Side-chain replacements in a minibinder to a bacterial DUF6884 protein

The target was a DUF6884 domain-containing protein from bacteria.

Target sequence: MKAHGGAGQDATGTGPPQSSSVFLVSCVSQKRSARSKARDLYISPWFVKAHGYIERTGMPWFILSAQYGLLEPDAEVEPYERTLNTMAVAQRREWARRVLEQLEPRLASVQQIVLLAGMRYREFLVPRLSAVCRVEVPLEGLGIGKQLHWFDIHAGVRP

Starting minibinder: MSKAEQKARLRRIYGRKLRRVRARMRALHASGNGTEEQDDRLFAEYARIMRAFRREMAAVDAQ

Predicted structure:
Amino acid sequence: MKAHGGAGQDATGTGPPQSSSVFLVSCVSQKRSARSKARDLYISPWFVKAHGYIERTGMPWFILSAQYGLLEPDAEVEPYERTLNTMAVAQRREWARRVLEQLEPRLASVQQIVLLAGMRYREFLVPRLSAVCRVEVPLEGLGIGKQLHWFDIHAGVRP
Amino acid sequence: MSKAEQKARLRRIYGRKLRRVRARMRALHASGNGTEEQDDRLFAEYARIMRAFRREMAAVDAQ
């Protein structure tokens, strides 16, 4: 038996609005050299494909920035060098705590989070987010080539 | 009471609960000396309140 949405998927009368999914995508090191919108700052092939995929879904999304935490795609930002890949564990844990605080005002209306991010960006986020909503990590376990392929074959077909 | 009114009431009730837990979490972090166990305990409380809120909101939608 299937609901029309909201909590649970079993059908039981009035269906809820479309599932409220939010994408979180990690930043990459390769950036433009000048102030730009966050969505345009990151220029690696990986980010370009991820961005294109997310845009085709039409779902809201945010960037996981080593410098700014939770970053709005349209925010104007300066390029930066900071990366989680070189942070100590305590620093990564504190970074994740900051991201969760920034997300908190939005979490009550979010049914699902889709994380397009590497291990260092998601390791302290996934356990806590999973306690409050559904969390998907569709690229988990895939090497870079397979991740790029994943974006190609899922070109906006599914949220 | 309408669904909109019920939801507004739930947002007020749970909003207060969540604000209190958030304030405790911020205070712990501002101390600079909170343990991971304390932090985990506060987040578990936050998560419990949030799950209760979602359940009640879903129940209103199902009416």
């Amino acid at each position: 038996m299937k609901a029309h949405g909201g909590a649970g998927q079993d059908a039981t009368g009035t269906g809820p609005p479309q599932s409220s999914s939010v994408f979180l995508v990690s930043c990459v090191s390769q950036k433009r050299s000048a102030r730009s919108k966050a969505r345009d700052l990151y220029i690696s092939p990986w980010f370009v494909k991820a961005h294109g995929y997310i845009e085709r879904t039409g779902m809201p999304w945010f960037i996981l920035s080593a410098q700014y935490g939770l970053l709005e795609p349209d925010a104007e930002v300066e390029p930066y060098e900071r990366t989680l890949n070189t942070m100590a564990v305590a620093q990564r844990r504190e970074w994740a705590r900051r991201v969760l605080e920034q997300l908190e005002p939005r979490l009550a209306s979010v049914q699902q989070i889709v994380l397009l991010a590497g291990m260092r960006y998601r390791e302290f986020l996934v356990p806590r987010l999973s306690a409050v909503c559904r969390v998907e990590v569709p690229l988990e376990g895939l090497g870079i080539g397979k991740q790029l392929h994943w974006f190609d074959i899922h070109a906006g077909v599914r949220p | 009471m309408s669904k909109a009114e019920q939801k507004a009431r739930l947002r007020r009730i749970y909003g207060r609960k969540l604000r209190r837990v958030r304030a405790r979490m911020r205070a712990l972090h501002a101390s600079g000396n909170g343990t991971e166990e304390q932090d985990d305990r506060l987040f578990a409380e936050y998560a419990r309140i949030m799950r209760a809120f979602r359940r009640e909101m879903a129940a209103v939608d199902a009416q």

All structures and binding effects described here were predicted by computation, and none was measured in the laboratory.

Trial 1. The starting design, as the first parent, received R22K+A47D. R22, in the binder's first helix, lay against target E104 and formed a salt bridge with it; A47, in the second helix, rested on target A131. The pair was predicted to weaken affinity greatly and was discarded. No reliable binding arrangement emerged. Lysine preserves the charge of arginine, whereas aspartate puts a charge where a methyl group met a nonpolar neighbor, so A47D was the likelier cause, although the trial did not separate the two.

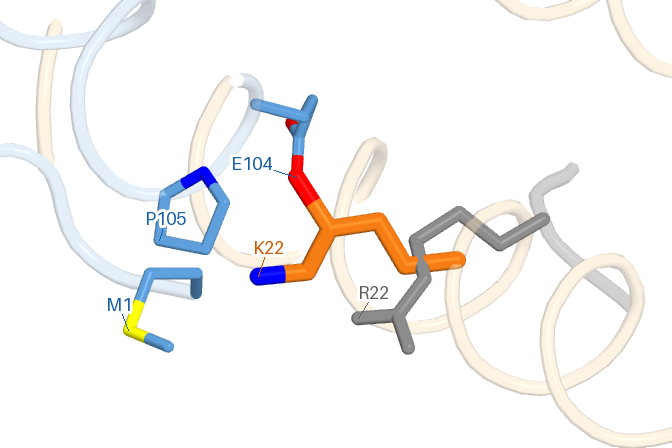
R22K near target M1, E104 and P105, with the old side chain in gray, the new one in orange and target residues in blue. Throughout, dashed lines are the polar contacts of just the one model drawn; the text goes by what most predictions agree on, which may be fewer bonds.

Trial 2. A47G alone removed the binder methyl group that touched target A131. Relative to the parent, it sharply weakened the modelled association, and alanine stayed. The variant could not be placed on the target with confidence. Glycine both gives up the nonpolar contact and makes a helix more flexible, and either effect might explain the loss.

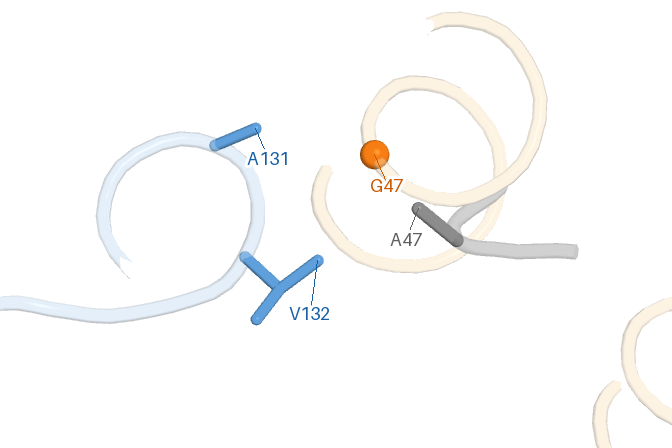
A47G beside target A131 and V132.

Trial 3. D39F+M50F altered the binder's second helix, where D39 formed a salt bridge with target R128 and M50 lay against target A108 and V132. Introduced together, the replacements gave a lower predicted affinity and were not kept. F39 contacted target R97, L100 and R128, while F50 added L107 to the partners of the methionine. Nearby, binder H29 left target R97 for E94, and binder F53 lost target A108. The new nonpolar contacts apparently did not repay the missing salt bridge and these disturbances.

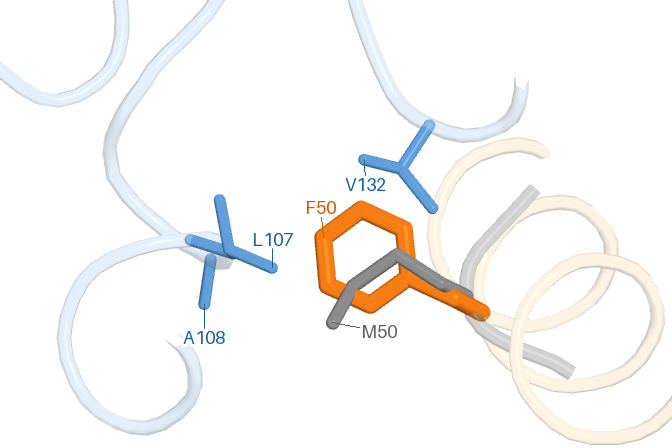
M50F among target L107, A108 and V132.

Trial 4. R22E+A47I changed the binder's salt-bridge partner for target E104 and its small contact with target A131. The complex was predicted to be far looser than with the parent, which remained in place. No dependable structure was obtained. Glutamate would be expected to repel E104, and branched isoleucine might crowd the space that alanine occupied; either could have sufficed.

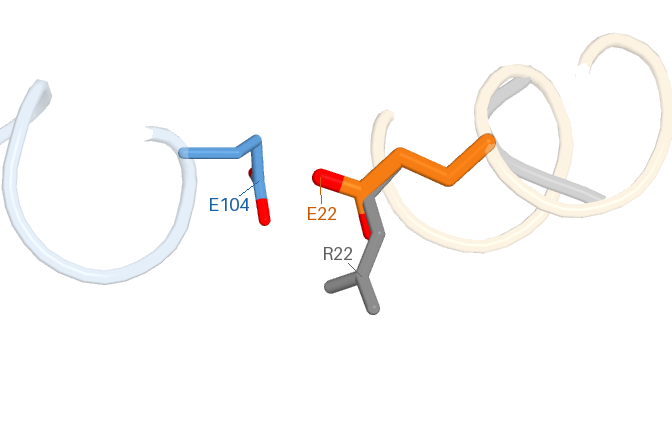
R22E near target E104, with the variant superimposed on the parent's pose.

Trial 5. In E36R+Q63L, the first replacement concerned binder E36, which leaned on target R93 and paired with its charge. The second concerned the binder's last residue, which had no steady contact. Against the parent, the variant lost heavily on predicted binding and was dropped. Its position on the target was uncertain. Setting one arginine opposite another was the more plausible cause, though Q63L was not tested alone.

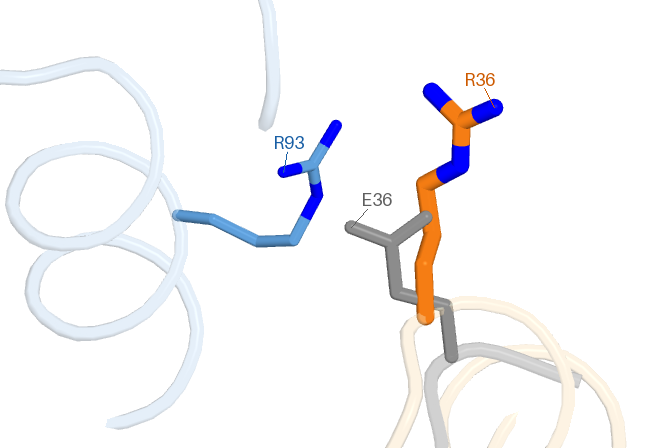
E36R opposite target R93.

Trial 6. D40N+F43H addressed binder residues that shared target R128: D40 formed a salt bridge with it, and F43 lay against its side chain. A large fall in affinity was predicted, and neither replacement was retained. The calculation settled on no convincing complex. Asparagine keeps the shape of aspartate without its charge, and histidine is smaller and more polar than phenylalanine, so both the ionic and the nonpolar hold on R128 may have suffered.

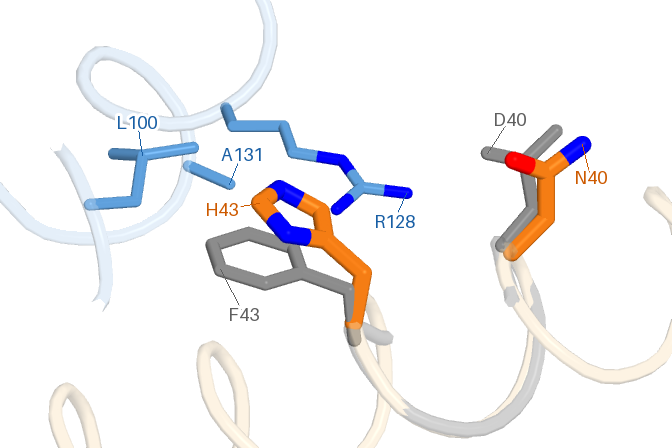
F43H and D40N near target L100, R128 and A131, with the variant overlaid on the parent's pose.

Trial 7. E36A+A47M shortened the binder residue paired with target R93 and lengthened the one resting on target A131. Relative to the parent, the computed association was much weaker, and the variant was set aside. No trustworthy contacts could be assigned. Alanine cannot form a salt bridge, and methionine may have been too long for a close approach between helices. Position 47 had now fared badly with smaller, larger and charged residues, although only glycine was tried alone.

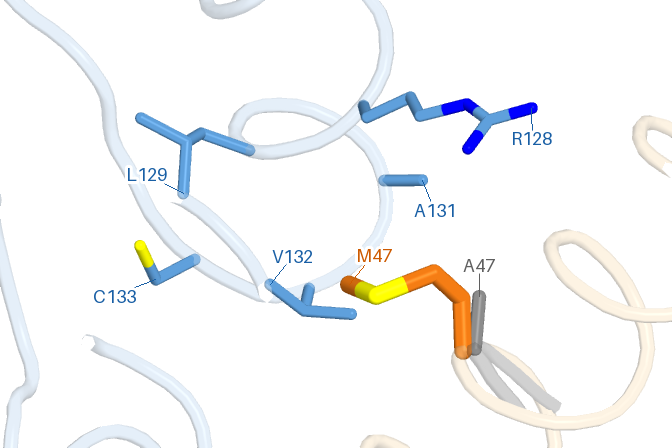
A47M near target R128, A131 and V132, with the variant overlaid on the parent's pose.

Trial 8. E36K+Q63L put lysine in place of the binder glutamate that engaged target R93, and again changed the free terminal glutamine. The binder's predicted affinity was severely compromised, so the parent stood. Its placement was again unreliable. The agreement with trial 5 suggested that a positive charge facing R93 was unfavorable, with the reservation that both variants carried Q63L.

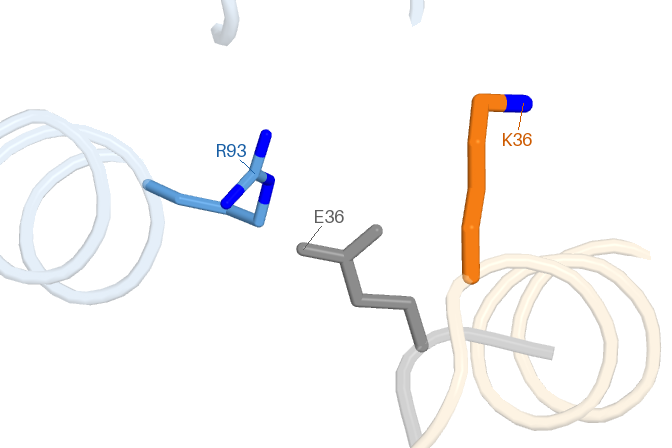
E36K opposite target R93.

Trial 9. Y46R replaced a tyrosine in the binder's second helix that lay against target E104 and V132. The modelled complex was much looser than with the parent, and tyrosine was retained. No well-defined binding mode appeared. Arginine might in principle have paired with E104, but the site probably depended more on a broad ring able to cover both valine and the nonpolar stem of glutamate.

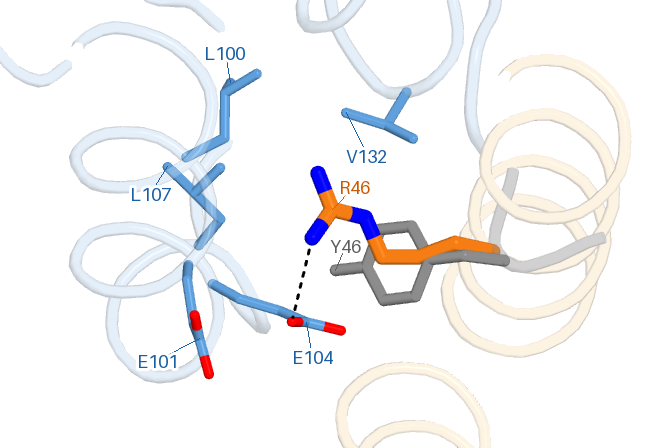
Y46R among target L100, E101, E104, L107 and V132.

Trial 10. F43D+R51Y changed the binder ring lying on target R128 and the binder arginine that hydrogen-bonded to the backbone of target A131. Against the parent, the pair lost by a wide margin in predicted binding and went no further. The new side chains could not be located with confidence. Any attraction between aspartate and R128 apparently failed to make up for removing the ring, the arginine, or both.

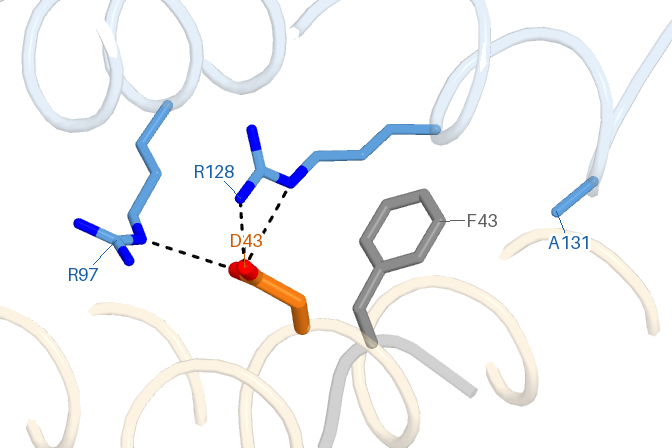
F43D near target R97, R128 and A131.

Trial 11. D39Y alone exchanged the binder aspartate paired with target R128 for a large, neutral ring. It was predicted to weaken affinity and was not adopted. Y39 touched target R97, E101 and R128 and hydrogen-bonded to E104, but the binder shifted. Binder R22 lost its salt bridge to target E104, and binder F53 left target A108. As with phenylalanine in trial 3, a ring here made new contacts, seemingly at the expense of more useful ones.

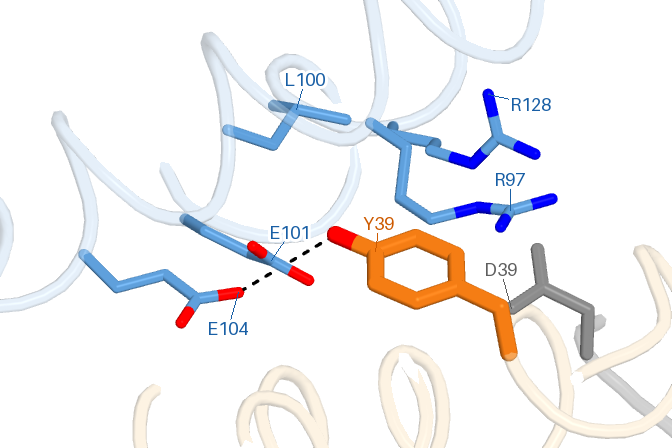
D39Y among target R97, L100, E101, E104 and R128.

Trial 12. D39Q+R51P replaced the binder residues that engaged the charge of target R128 and the backbone of target A131. Relative to the parent, the predicted association weakened drastically, and both were rejected. No credible complex was found. Glutamine cannot supply the salt bridge, while proline removes the hydrogen-bonding side chain and tends to break a helix. Their separate effects remained unknown.

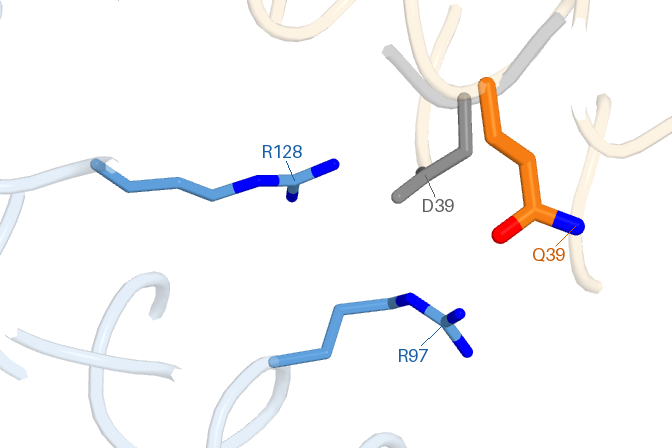
D39Q near target R97 and R128, with the variant superimposed on the parent's pose.

Trial 13. R22K+E36I altered the binder's salt-bridge partners for target E104 and R93, respectively. The combination gave a reduced computed affinity and was not carried forward. The binder adopted a different pose, in which K22 had no steady partner and I36 lay against target W46. Since lysine conserved the charge at position 22, losing the acid at position 36 was the more likely reason for leaving the original arrangement.

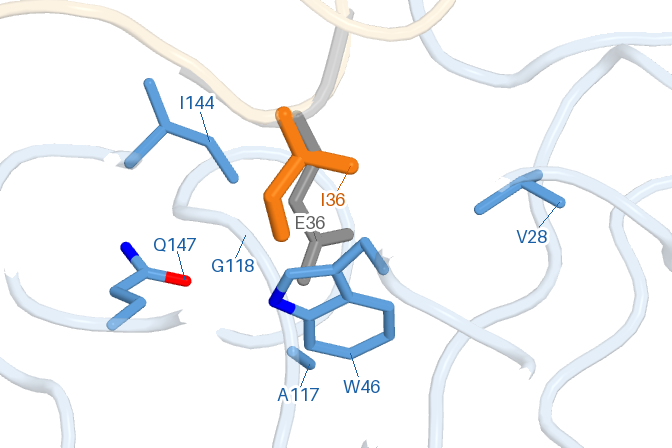
E36I near target V28, W46, I144 and Q147, with the old binder superimposed on the new pose.

Trial 14. R22K+M57W combined lysine at the binder position facing target E104 with tryptophan late in the second helix, where M57 had no steady contact. The complex was predicted to be tighter than with the parent, and this variant became the new parent. K22 kept the salt bridge to E104, and W57 reached target A108 and S109. Binder R54 also settled against target L107 and C133, although binder M50 lost target A108. The large ring plausibly extended the interface, but neither replacement was isolated. Lysine was evidently acceptable at position 22, which pointed further toward its companions as the causes in trials 1 and 13.

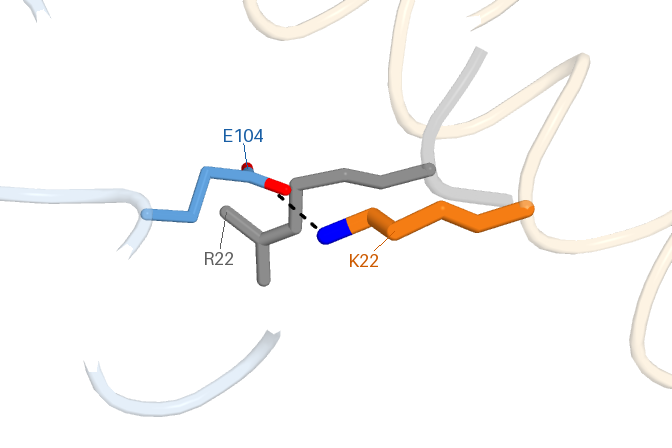
R22K beside target E104.

Trial 15. R54T shortened a binder arginine that hydrogen-bonded to the backbone of target L107, V110 and V132 and lay against L107, A108 and C133. Against the new parent, it lost badly on predicted binding and was discarded. The variant had no dependable placement. Backbone carbonyls near helix ends are good partners for a positive hydrogen-bond donor, and threonine, short and neutral, probably could not reach them.

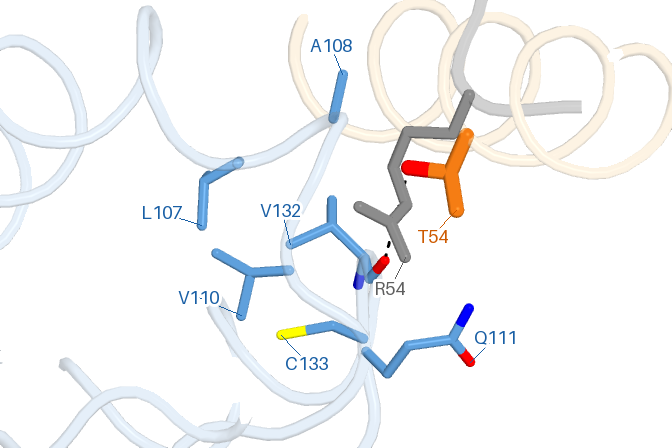
R54T near target L107, A108, V110, V132 and C133.

Trial 16. L18M+W57Y changed binder L18, which only grazed target E104, and binder W57, which covered target A108 and S109. The pair was predicted to lower affinity, and the parent was kept. The binder moved, leaving M18 without a steady partner and Y57 just brushing target T14. Binder F53 and R54 also lost some packing. The smaller ring may have held this end of the interface less well, though a contribution from L18M could not be excluded.

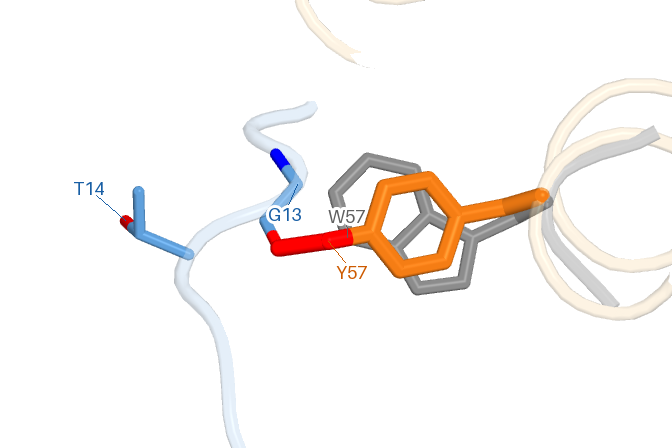
W57Y near target G13 and T14, with the old binder overlaid on the new pose.

Trial 17. R54K replaced the binder arginine that hydrogen-bonded to the backbone of target L107, V110 and V132. Relative to the parent, it strengthened the modelled association and was carried forward. K54 preserved those hydrogen bonds. With a shift in pose, binder E36 and M50 regained packing on target R93 and A108, respectively, and binder R51 settled on target A131, while W57 lost its contacts. Together with trial 15, this suggested that the site needed a long, positive donor, with the slimmer lysine perhaps allowing a better fit.

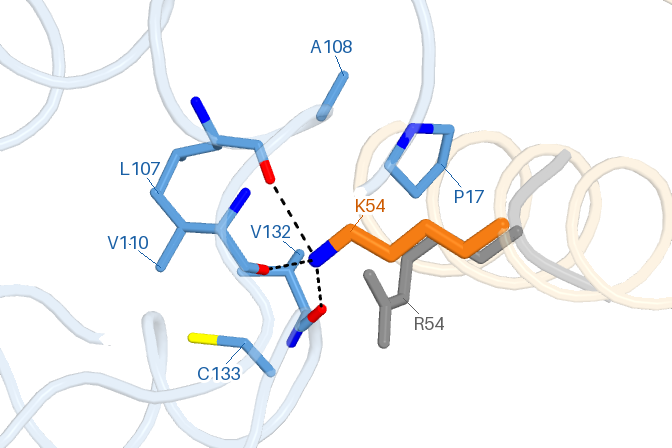
R54K near target L107, A108, V110 and V132, with the old binder overlaid on the new pose.

Trial 18. M25Q+H29F altered the binder's first helix, where M25 had no steady contact and H29 lay against target R97. Introduced into the parent, the pair improved predicted affinity and was retained. Q25 took over the contact with R97, and F29 rested on target E94. The pose shifted so that binder R11 hydrogen-bonded to the backbone of target P105, L18 met target E104, and K22 met target E101. Binder D40 lost its salt bridge to target R128, and A47 and M50 gave up some packing. Fuller engagement of the first helix probably outweighed these losses, but the gain could not be assigned to either replacement.

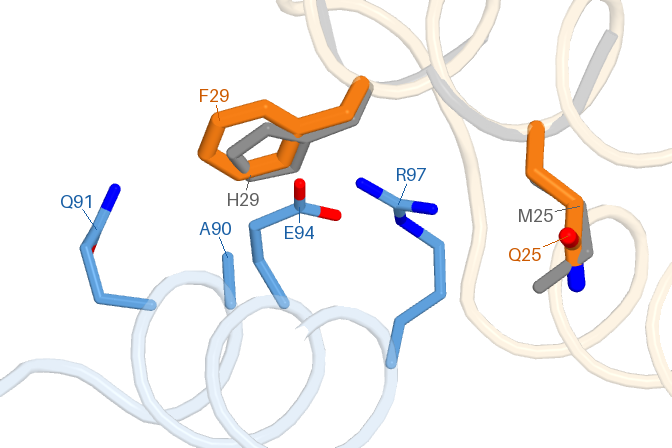
H29F and M25Q near target A90, Q91, E94 and R97, with the old binder overlaid on the new pose.

The best design carried R22K+M25Q+H29F+R54K+M57W. It was predicted to bind far better than the starting design, with a confidently modelled interface in which W57 again lay against target A108 and S109.

Final minibinder: MSKAEQKARLRRIYGRKLRRVKARQRALFASGNGTEEQDDRLFAEYARIMRAFKREWAAVDAQ

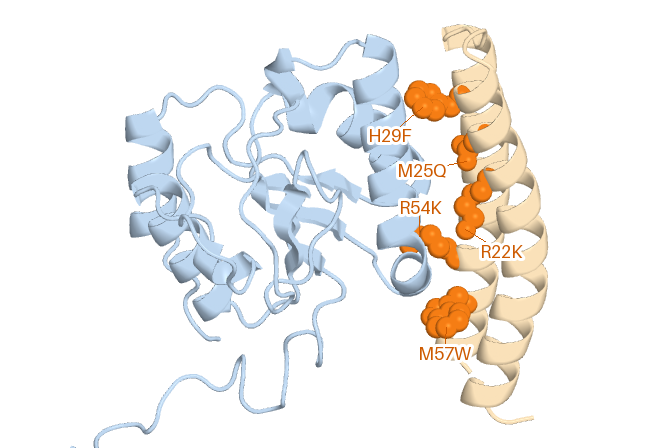
The whole final complex, with the target in pale blue, the binder in pale orange and side chains that differ from the start as orange spheres.

The predictions favored a binder that matched the target's charges. Acids at binder positions 36, 39 and 40 faced target R93, with D39 also reaching R128, while basic residues at 22 and 26 paired with target E104 and E101. Between and beyond these, binder F43, Y46, M50 and F53 covered a largely nonpolar strip comprising target L100, L107, A108, A131 and V132. Long, positive donors at binder positions 51 and 54 met the target backbone, with lysine preferred at 54. At the edges, the favored designs had tryptophan at 57, and glutamine at 25 together with phenylalanine at 29.

The predictions disfavored reversing or removing the paired charges, placing a ring at binder position 39, exchanging the rings at 43 and 46 for more polar or charged residues, shortening position 54 to threonine, and departing from alanine at 47. Of these cautions, those on A47G, Y46R, D39Y and R54T were the firmest, because each was tested alone.